Biochemist: The target is a DUF3574 domain-containing protein: MGNAMQQTQPWFGLSRPDGPSISTQQWRHFVDQVITPVFPNGLSIVEAKGQWLGNNGERLSENSRGLLLIYPASKEKSQAIDLIRTRYRQLFAQEAVMRIDRPVCVAF

The starting nanobody, numbered sequentially along its chain, is: QVQLQESGGGLVQAGGSLRLSCAASGNINSNYELGWYRQAPGKEREFVAGIGDSVTLYADSVKGRFTISRDNAKNTVYLQMNSLKPEDTAVYYCAAARPESPDDYWGQGTQVTVSS

This is the structural model for those sequences.
Amino acid sequence: MGNAMQQTQPWFGLSRPDGPSISTQQWRHFVDQVITPVFPNGLSIVEAKGQWLGNNGERLSENSRGLLLIYPASKEKSQAIDLIRTRYRQLFAQEAVMRIDRPVCVAF
Amino acid sequence: QVQLQESGGGLVQAGGSLRLSCAASGNINSNYELGWYRQAPGKEREFVAGIGDSVTLYADSVKGRFTISRDNAKNTVYLQMNSLKPEDTAVYYCAAARPESPDDYWGQGTQVTVSS
């Protein structure tokens, strides 16, 4: 059994409603300048593609990025994650950045 | 619903200081995340600073020069801007959000012009 920690997975869409998709360069810049300073000890990045039906029945898809963030439970880290989510939403005109939290045990 | 109004912009010489204020209508409480963004002509809007309950984040370009703060009793967020550079010239926007809501609130912007 490892050490008790918190795992948070925020999910970032790469589409914009009224502009070009967020480029790989824009995503890397956001990671390097915004996310890494909060989690300098490391993080995992997951590439994904979401699919759904729109309100008119049209098939929609979006490339997305997920982060695996693992840290000792902390109000400060949790709030920093929310500020990152808000920064992304407001910079890139996103409706939401989904956030999934779970307690985990971690061993090295 | 929250409405935001910026003030305190203007013309200032490089190296000078300005303090921006953003007054909110309605009660902003500790669950609101507040922030400042800026947009120069012909450029994309960029993040300047954000504040939650007690945690702050800053763009690298303003760290050490700008300080964000909030006064929940006055429903106001501030941006203290020191050591201003011509590159800081932009329209500055105040924004508010809550993590669990898709609703974003934006002010109309205030112009900051830094002359060399």
């Amino acid at each position: 059994m490892g050490n008790a920690m918190q795992q948070t997975q925020p999910w970032f869409g790469l589409s914009r409603p009224d502009g070009p998709s967020i480029s790989t360069q824009q995503w890397r810049h956001f990671v390097d300048q915004v996310i890494t300073p909060v989690f300098p000890n490391g993080l995992s990045i997951v590439e994904a593609k979401g699919q759904w039906l729109g309100n008119n029945g049209e098939r929609l898809s979006e490339n997305s990025r997920g982060l695996l963030l693992i840290y000792p439970a902390s109000k400060e880290k949790s709030q920093a994650i929310d500020l990152i989510r808000t920064r992304y939403r407001q910079l890139f005109a996103q409706e939401a950045v989904m956030r999934i939290d779970r307690p985990v045990c971690v061993a090295f | 619903q929250v409405q935001l109004q910026e003030s305190g912009g203007g013309l200032v010489q490089a190296g000078g200081s300005l303090r921006l204020s953003c007054a909110a209508s309605g009660n902003i409480n500790s669950n609101y995340e507040l922030g400042w963004y800026r947009q120069a002509p012909g450029k994309e809007r960029e993040f300047v600073a954000g504040i939650g309950d007690s945690v702050t984040l800053y763009a690298d370009s303003v760290k050490g020069r700008f300080t964000i703060s909030r006064d929940n009793a006055k429903n106001t967020v501030y941006l203290q801007m020191n050591s201003l550079k011509p590159e800081d010239t932009a329209v500055y926007y105040c924004a508010a959000a809550r993590p669990e809501s898709p609703d974003d609130y934006w002010g109309q912007g205030t112009q900051v012009t830094v002359s060399s």

Structural biologist: All structures and binding outcomes here come from prediction, not measurement.

Biochemist: Suppose the binder takes G50R and L57N in CDR2, with A95K and D104S in CDR3. What happens?

Structural biologist: Binding likely weakens sharply. Leu57 originally rests against target Leu83, and Asp104 forms a salt bridge with target Arg89. This candidate has no reliable pose, so no single substitution can be blamed.

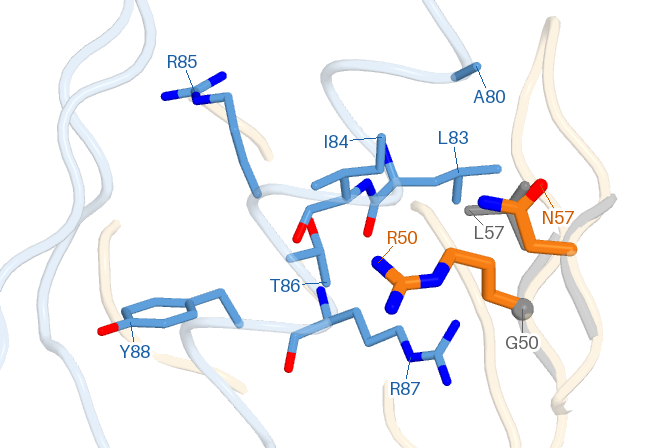
L57N and G50R near target Leu83 and Arg87, overlaid on the parent's pose, with old side chains gray, new ones orange and target residues blue. In every panel, a dashed line is a polar contact in that particular model; some don't hold up in repeat predictions, and the text doesn't count them.

Biochemist: How would A95V alone change engagement?

Structural biologist: It is predicted to strengthen it, making this the parent sequence. Both side chains only graze target Gln90, and binder Val55 loses a backbone hydrogen bond, so the contacts don't explain the gain.

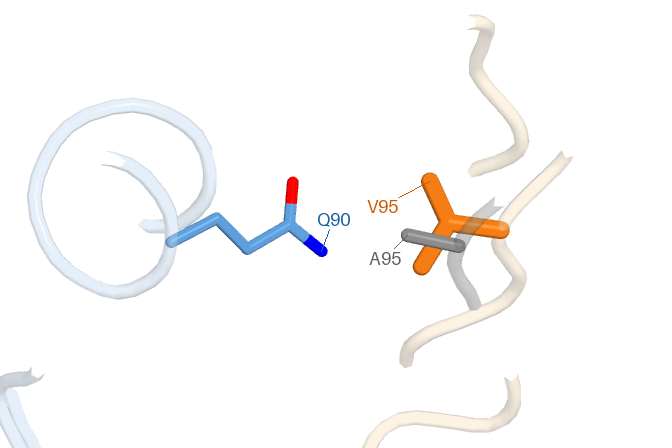
A95V beside target Gln90.

Biochemist: Predict the consequence of E33W in CDR1.

Structural biologist: Probably much weaker engagement. Glu33 lies against target Asp82 and Leu83 and hydrogen-bonds to Thr86. Tryptophan keeps only the Leu83 contact, suggesting that the polar bond outweighs any relief from repulsion by Asp82.

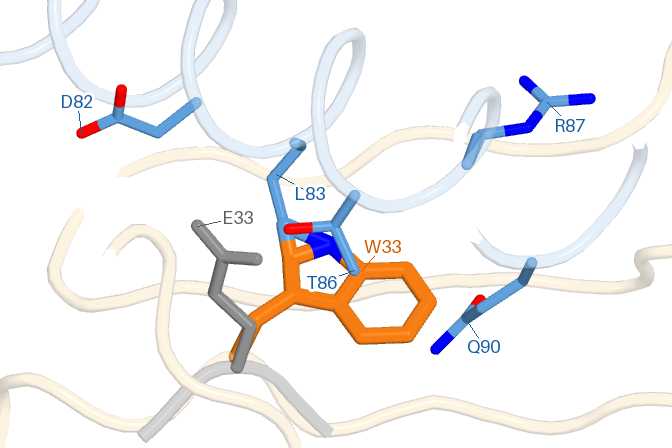
E33W near target Asp82, Leu83 and Thr86.

Biochemist: Would you expect E33N, G50I, V55L and L57F together to loosen the hold?

Structural biologist: Yes, the model has it loosening. Asn33 preserves the bond to target Thr86, Ile50 meets target Leu83 and Arg87, and Phe57 reaches target Val34. But Leu55 gives up valine's contacts with target Glu76 and Gln79, and binder Trp106 leaves target Gln90. Any of the substitutions could be responsible.

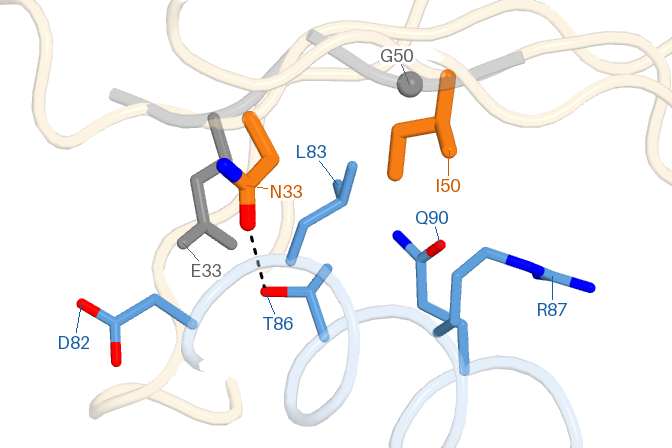
E33N and G50I near target Leu83, Thr86 and Arg87.

Biochemist: Which way does D53R in CDR2 shift affinity?

Structural biologist: Likely steeply downward. Aspartate brushes target Lys75 and Gln79, arginine only Gln79. A positive charge near that lysine may be unfavorable, though such faint contacts hardly explain the drop.

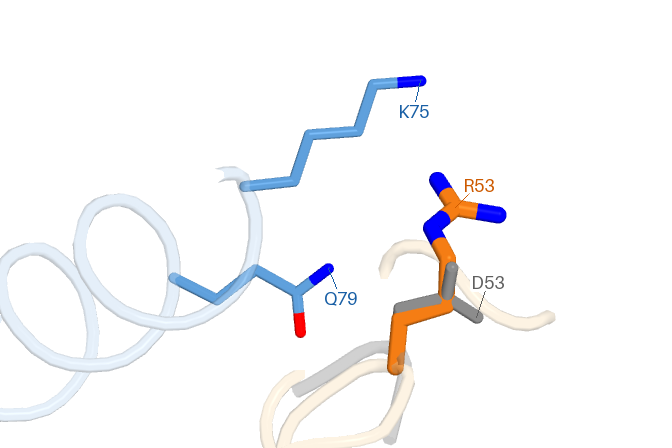
D53R near target Lys75 and Gln79.

Biochemist: Suppose we introduce A97L in CDR3?

Structural biologist: Binding would probably weaken greatly. Alanine skims target Thr86, Arg89 and Gln90. Leucine presses on Thr86 and Gln90, while binder Glu33 loses its bond to Thr86, so the added bulk may displace a useful partner.

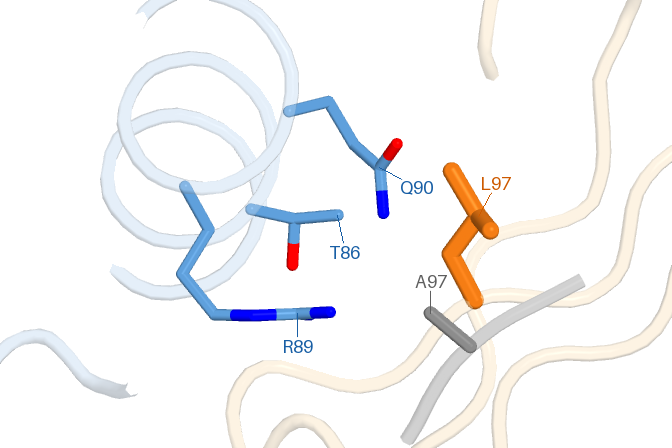
A97L among target Thr86, Arg89 and Gln90.

Biochemist: How would E33H, L57W, A59Q and P99D change engagement?

Structural biologist: They are predicted to weaken it severely, leaving no trustworthy pose. They replace the binder residues that meet target Asp82, Leu83 and Thr86. Asp99 might repel Asp82, but the effects can't be separated.

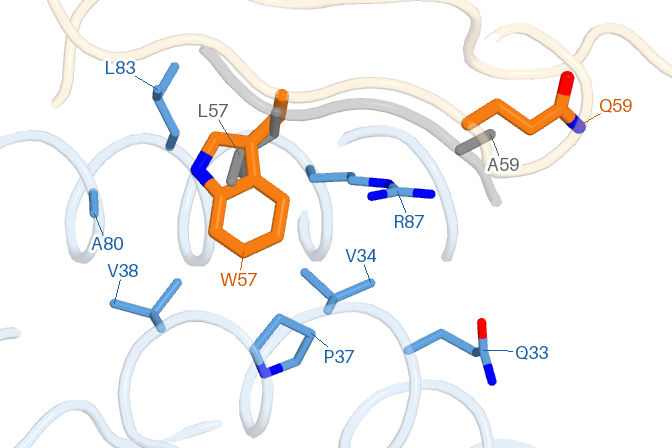
L57W and A59Q near target Val34, Leu83 and Arg87.

Biochemist: What follows from G52L, D53G, R98L and E100D together?

Structural biologist: Probably stronger engagement, and this becomes the parent sequence. Leu52 settles on target Gln79 and Leu83, which glycine scarcely reached, while Gly53 stays peripheral. The backbones of Leu98 and Ser101 hydrogen-bond to target Arg89, and Asp100 pairs with target Arg85, where glutamate had no steady partner. Binder Glu33 trades target Asp82 for a salt bridge with Arg87. Better packing and charge matching may both help, but the credit belongs to the set.

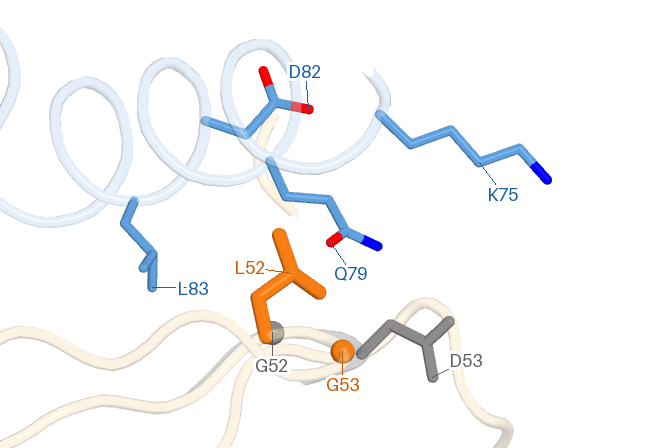
G52L and D53G near target Lys75, Gln79 and Leu83.

Biochemist: Would D100S loosen the hold?

Structural biologist: No, the predicted hold is about the same, and the parent sequence stays. A hydrogen bond to target Arg85 replaces the salt bridge, so the charge seems dispensable.

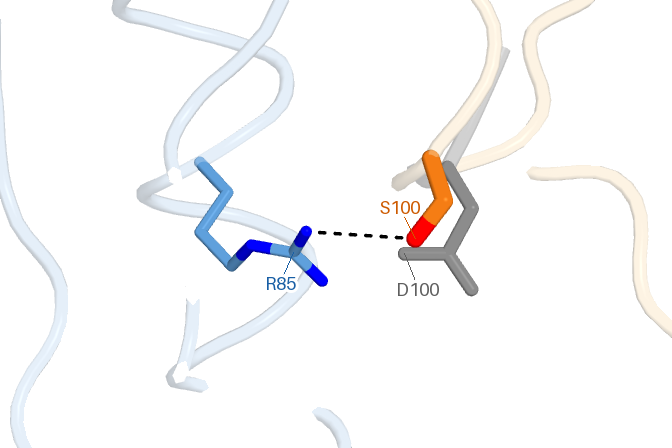
D100S beside target Arg85.

Biochemist: In which direction does D100N move affinity?

Structural biologist: Likely neither, so Asp100 remains. Asparagine also hydrogen-bonds to target Arg85, and binder Leu98 loses its backbone bond to target Arg89 at little apparent cost.

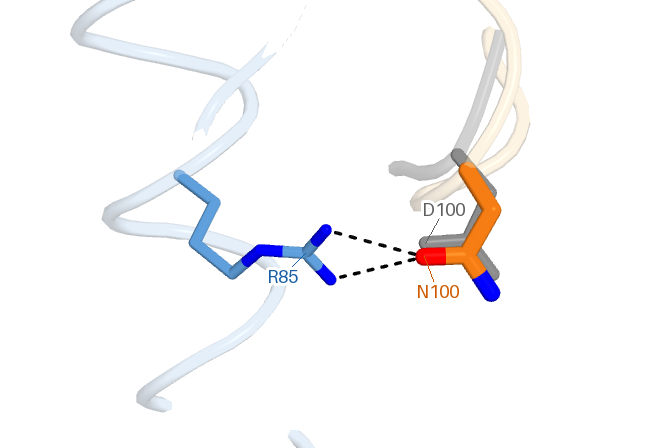
D100N beside target Arg85.

Biochemist: Suppose the next candidate carries L52I?

Structural biologist: Probably little change, and Leu52 stays. Isoleucine covers the same target residues, Gln79 and Leu83, as one might expect of a similarly sized hydrophobic group.

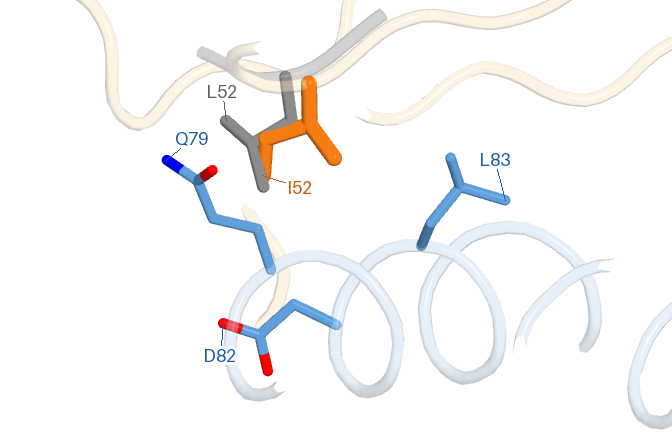
L52I near target Gln79 and Leu83.

Biochemist: How would L57M change engagement?

Structural biologist: It strengthens predicted engagement and gives a new parent sequence. Leucine touches target Leu83 and Arg87; methionine keeps those and adds Val34 and Ile84. Its flexible, unbranched chain probably fits further into this hydrophobic patch.

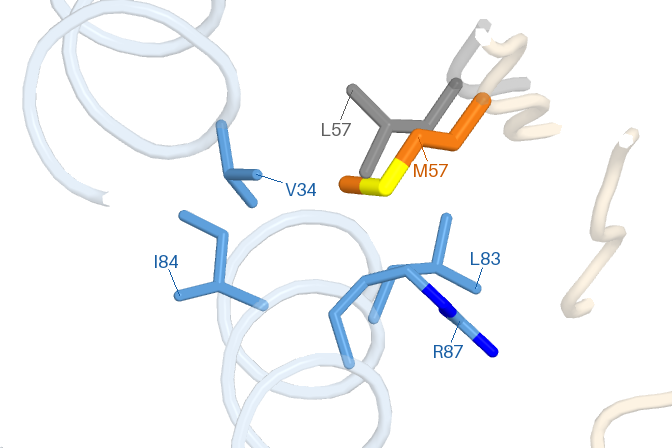
L57M among target Val34, Leu83, Ile84 and Arg87.

Biochemist: Predict the consequence of D104G.

Structural biologist: Probably weaker engagement. Aspartate forms a salt bridge with target Arg89 and a hydrogen bond with Gln90, and glycine offers neither. The binder's Glu33 bridge and Tyr37 hydrogen bond also disappear, suggesting that Asp104 steadies the wider interface.

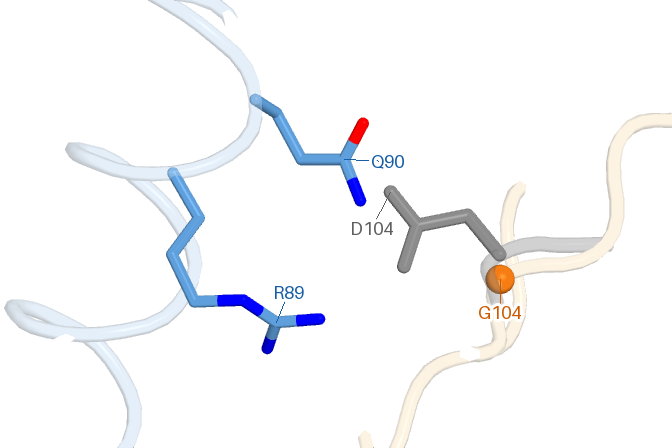
D104G near target Arg89 and Gln90.

Biochemist: Would G50N, I51V, L52F and S54G in CDR2 loosen the hold?

Structural biologist: Yes, in the prediction they do. Asn50 meets target Leu83 and Phe52 extends to target Asp82, while Val51 and Gly54 remain marginal. But binder Met57 loses target Val34 and Arg87, and Glu33 loses its salt bridge. The set may push better contacts out of place.

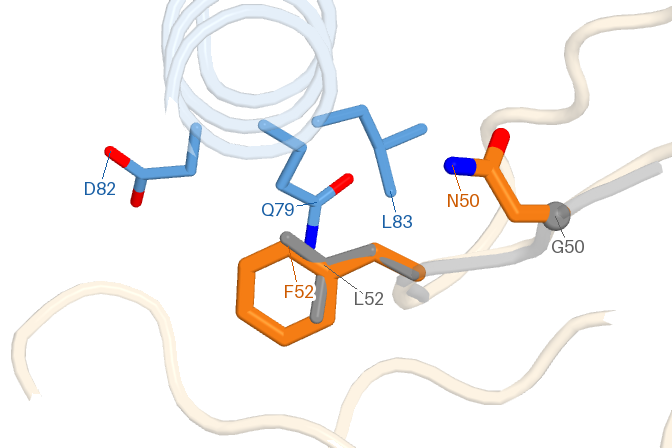
L52F and G50N near target Gln79, Asp82 and Leu83.

Biochemist: Which way does P99G shift affinity?

Structural biologist: Likely downward. Proline rests on target Asp82, whereas glycine only skims target Arg85, Thr86 and Arg89. It may also make CDR3 floppier.

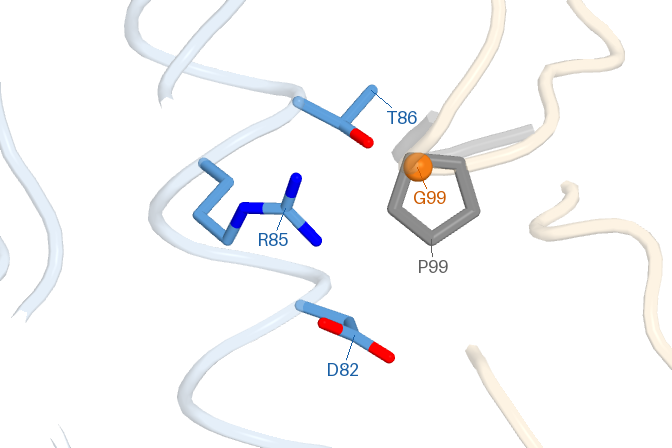
P99G near target Asp82, Arg85 and Thr86.

Biochemist: Suppose I51V, S54N, P99M and D104E go in together?

Structural biologist: Binding would probably fall sharply. Val51 and Asn54 make little contact, and Met99 still meets target Asp82. Glu104 keeps the hydrogen bond to target Gln90 but loses the bridge to Arg89, and binder Pro102 leaves target Glu95. A longer acid or a reshaped loop could be responsible, but neither is isolated.

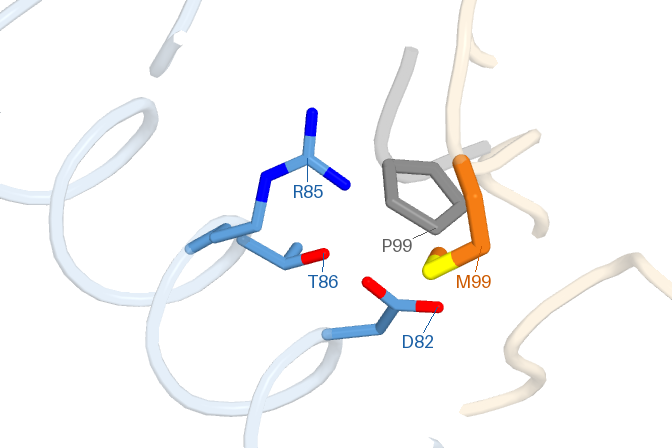
P99M near target Asp82, Arg85 and Thr86.

Biochemist: How would E33G change engagement?

Structural biologist: It is predicted to weaken it greatly. Glutamate lies against target Leu83, hydrogen-bonds to Thr86 and pairs with Arg87. Glycine retains none of this, and binder Met57 also slips off Arg87.

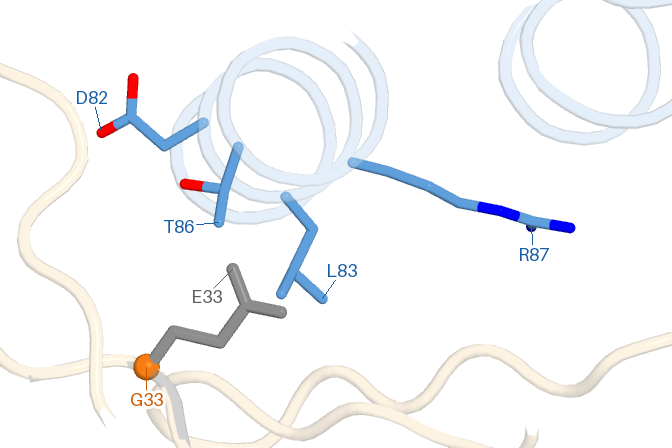
E33G near target Leu83, Thr86 and Arg87.

Biochemist: Which design is best overall?

Structural biologist: The one carrying G52L, D53G, L57M, A95V, R98L and E100D. It has a confidently modelled interface and is predicted to bind far better than the starting nanobody: QVQLQESGGGLVQAGGSLRLSCAASGNINSNYELGWYRQAPGKEREFVAGILGSVTMYADSVKGRFTISRDNAKNTVYLQMNSLKPEDTAVYYCVAALPDSPDDYWGQGTQVTVSS

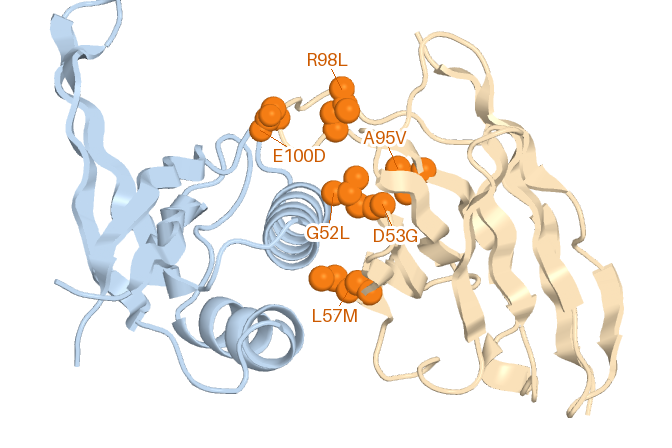
The final complex, with the target pale blue, the binder pale orange and side chains that differ from the start as orange spheres.

Biochemist: What does this target want from a binder?

Structural biologist: The predictions favor hydrophobic packing around its helical Leu83, with acidic partners for the nearby arginines. In the binder, that means leucine or isoleucine at 52, alongside Val55, and methionine at 57 reaching target Val34 and Ile84. Binder Glu33 serves target Thr86 and Arg87, while Asp104 serves target Arg89 and Gln90, with framework Phe47 and Tyr37 in support. The binder also fares better with Val95 and Pro99, and position 100 accepts aspartate, serine or asparagine opposite target Arg85.

They disfavor glycine at binder positions 33, 99 and 104, tryptophan at 33, arginine at 53 and leucine at 97. Extra contact appears to be a poor trade when it disturbs the polar bonds already in place.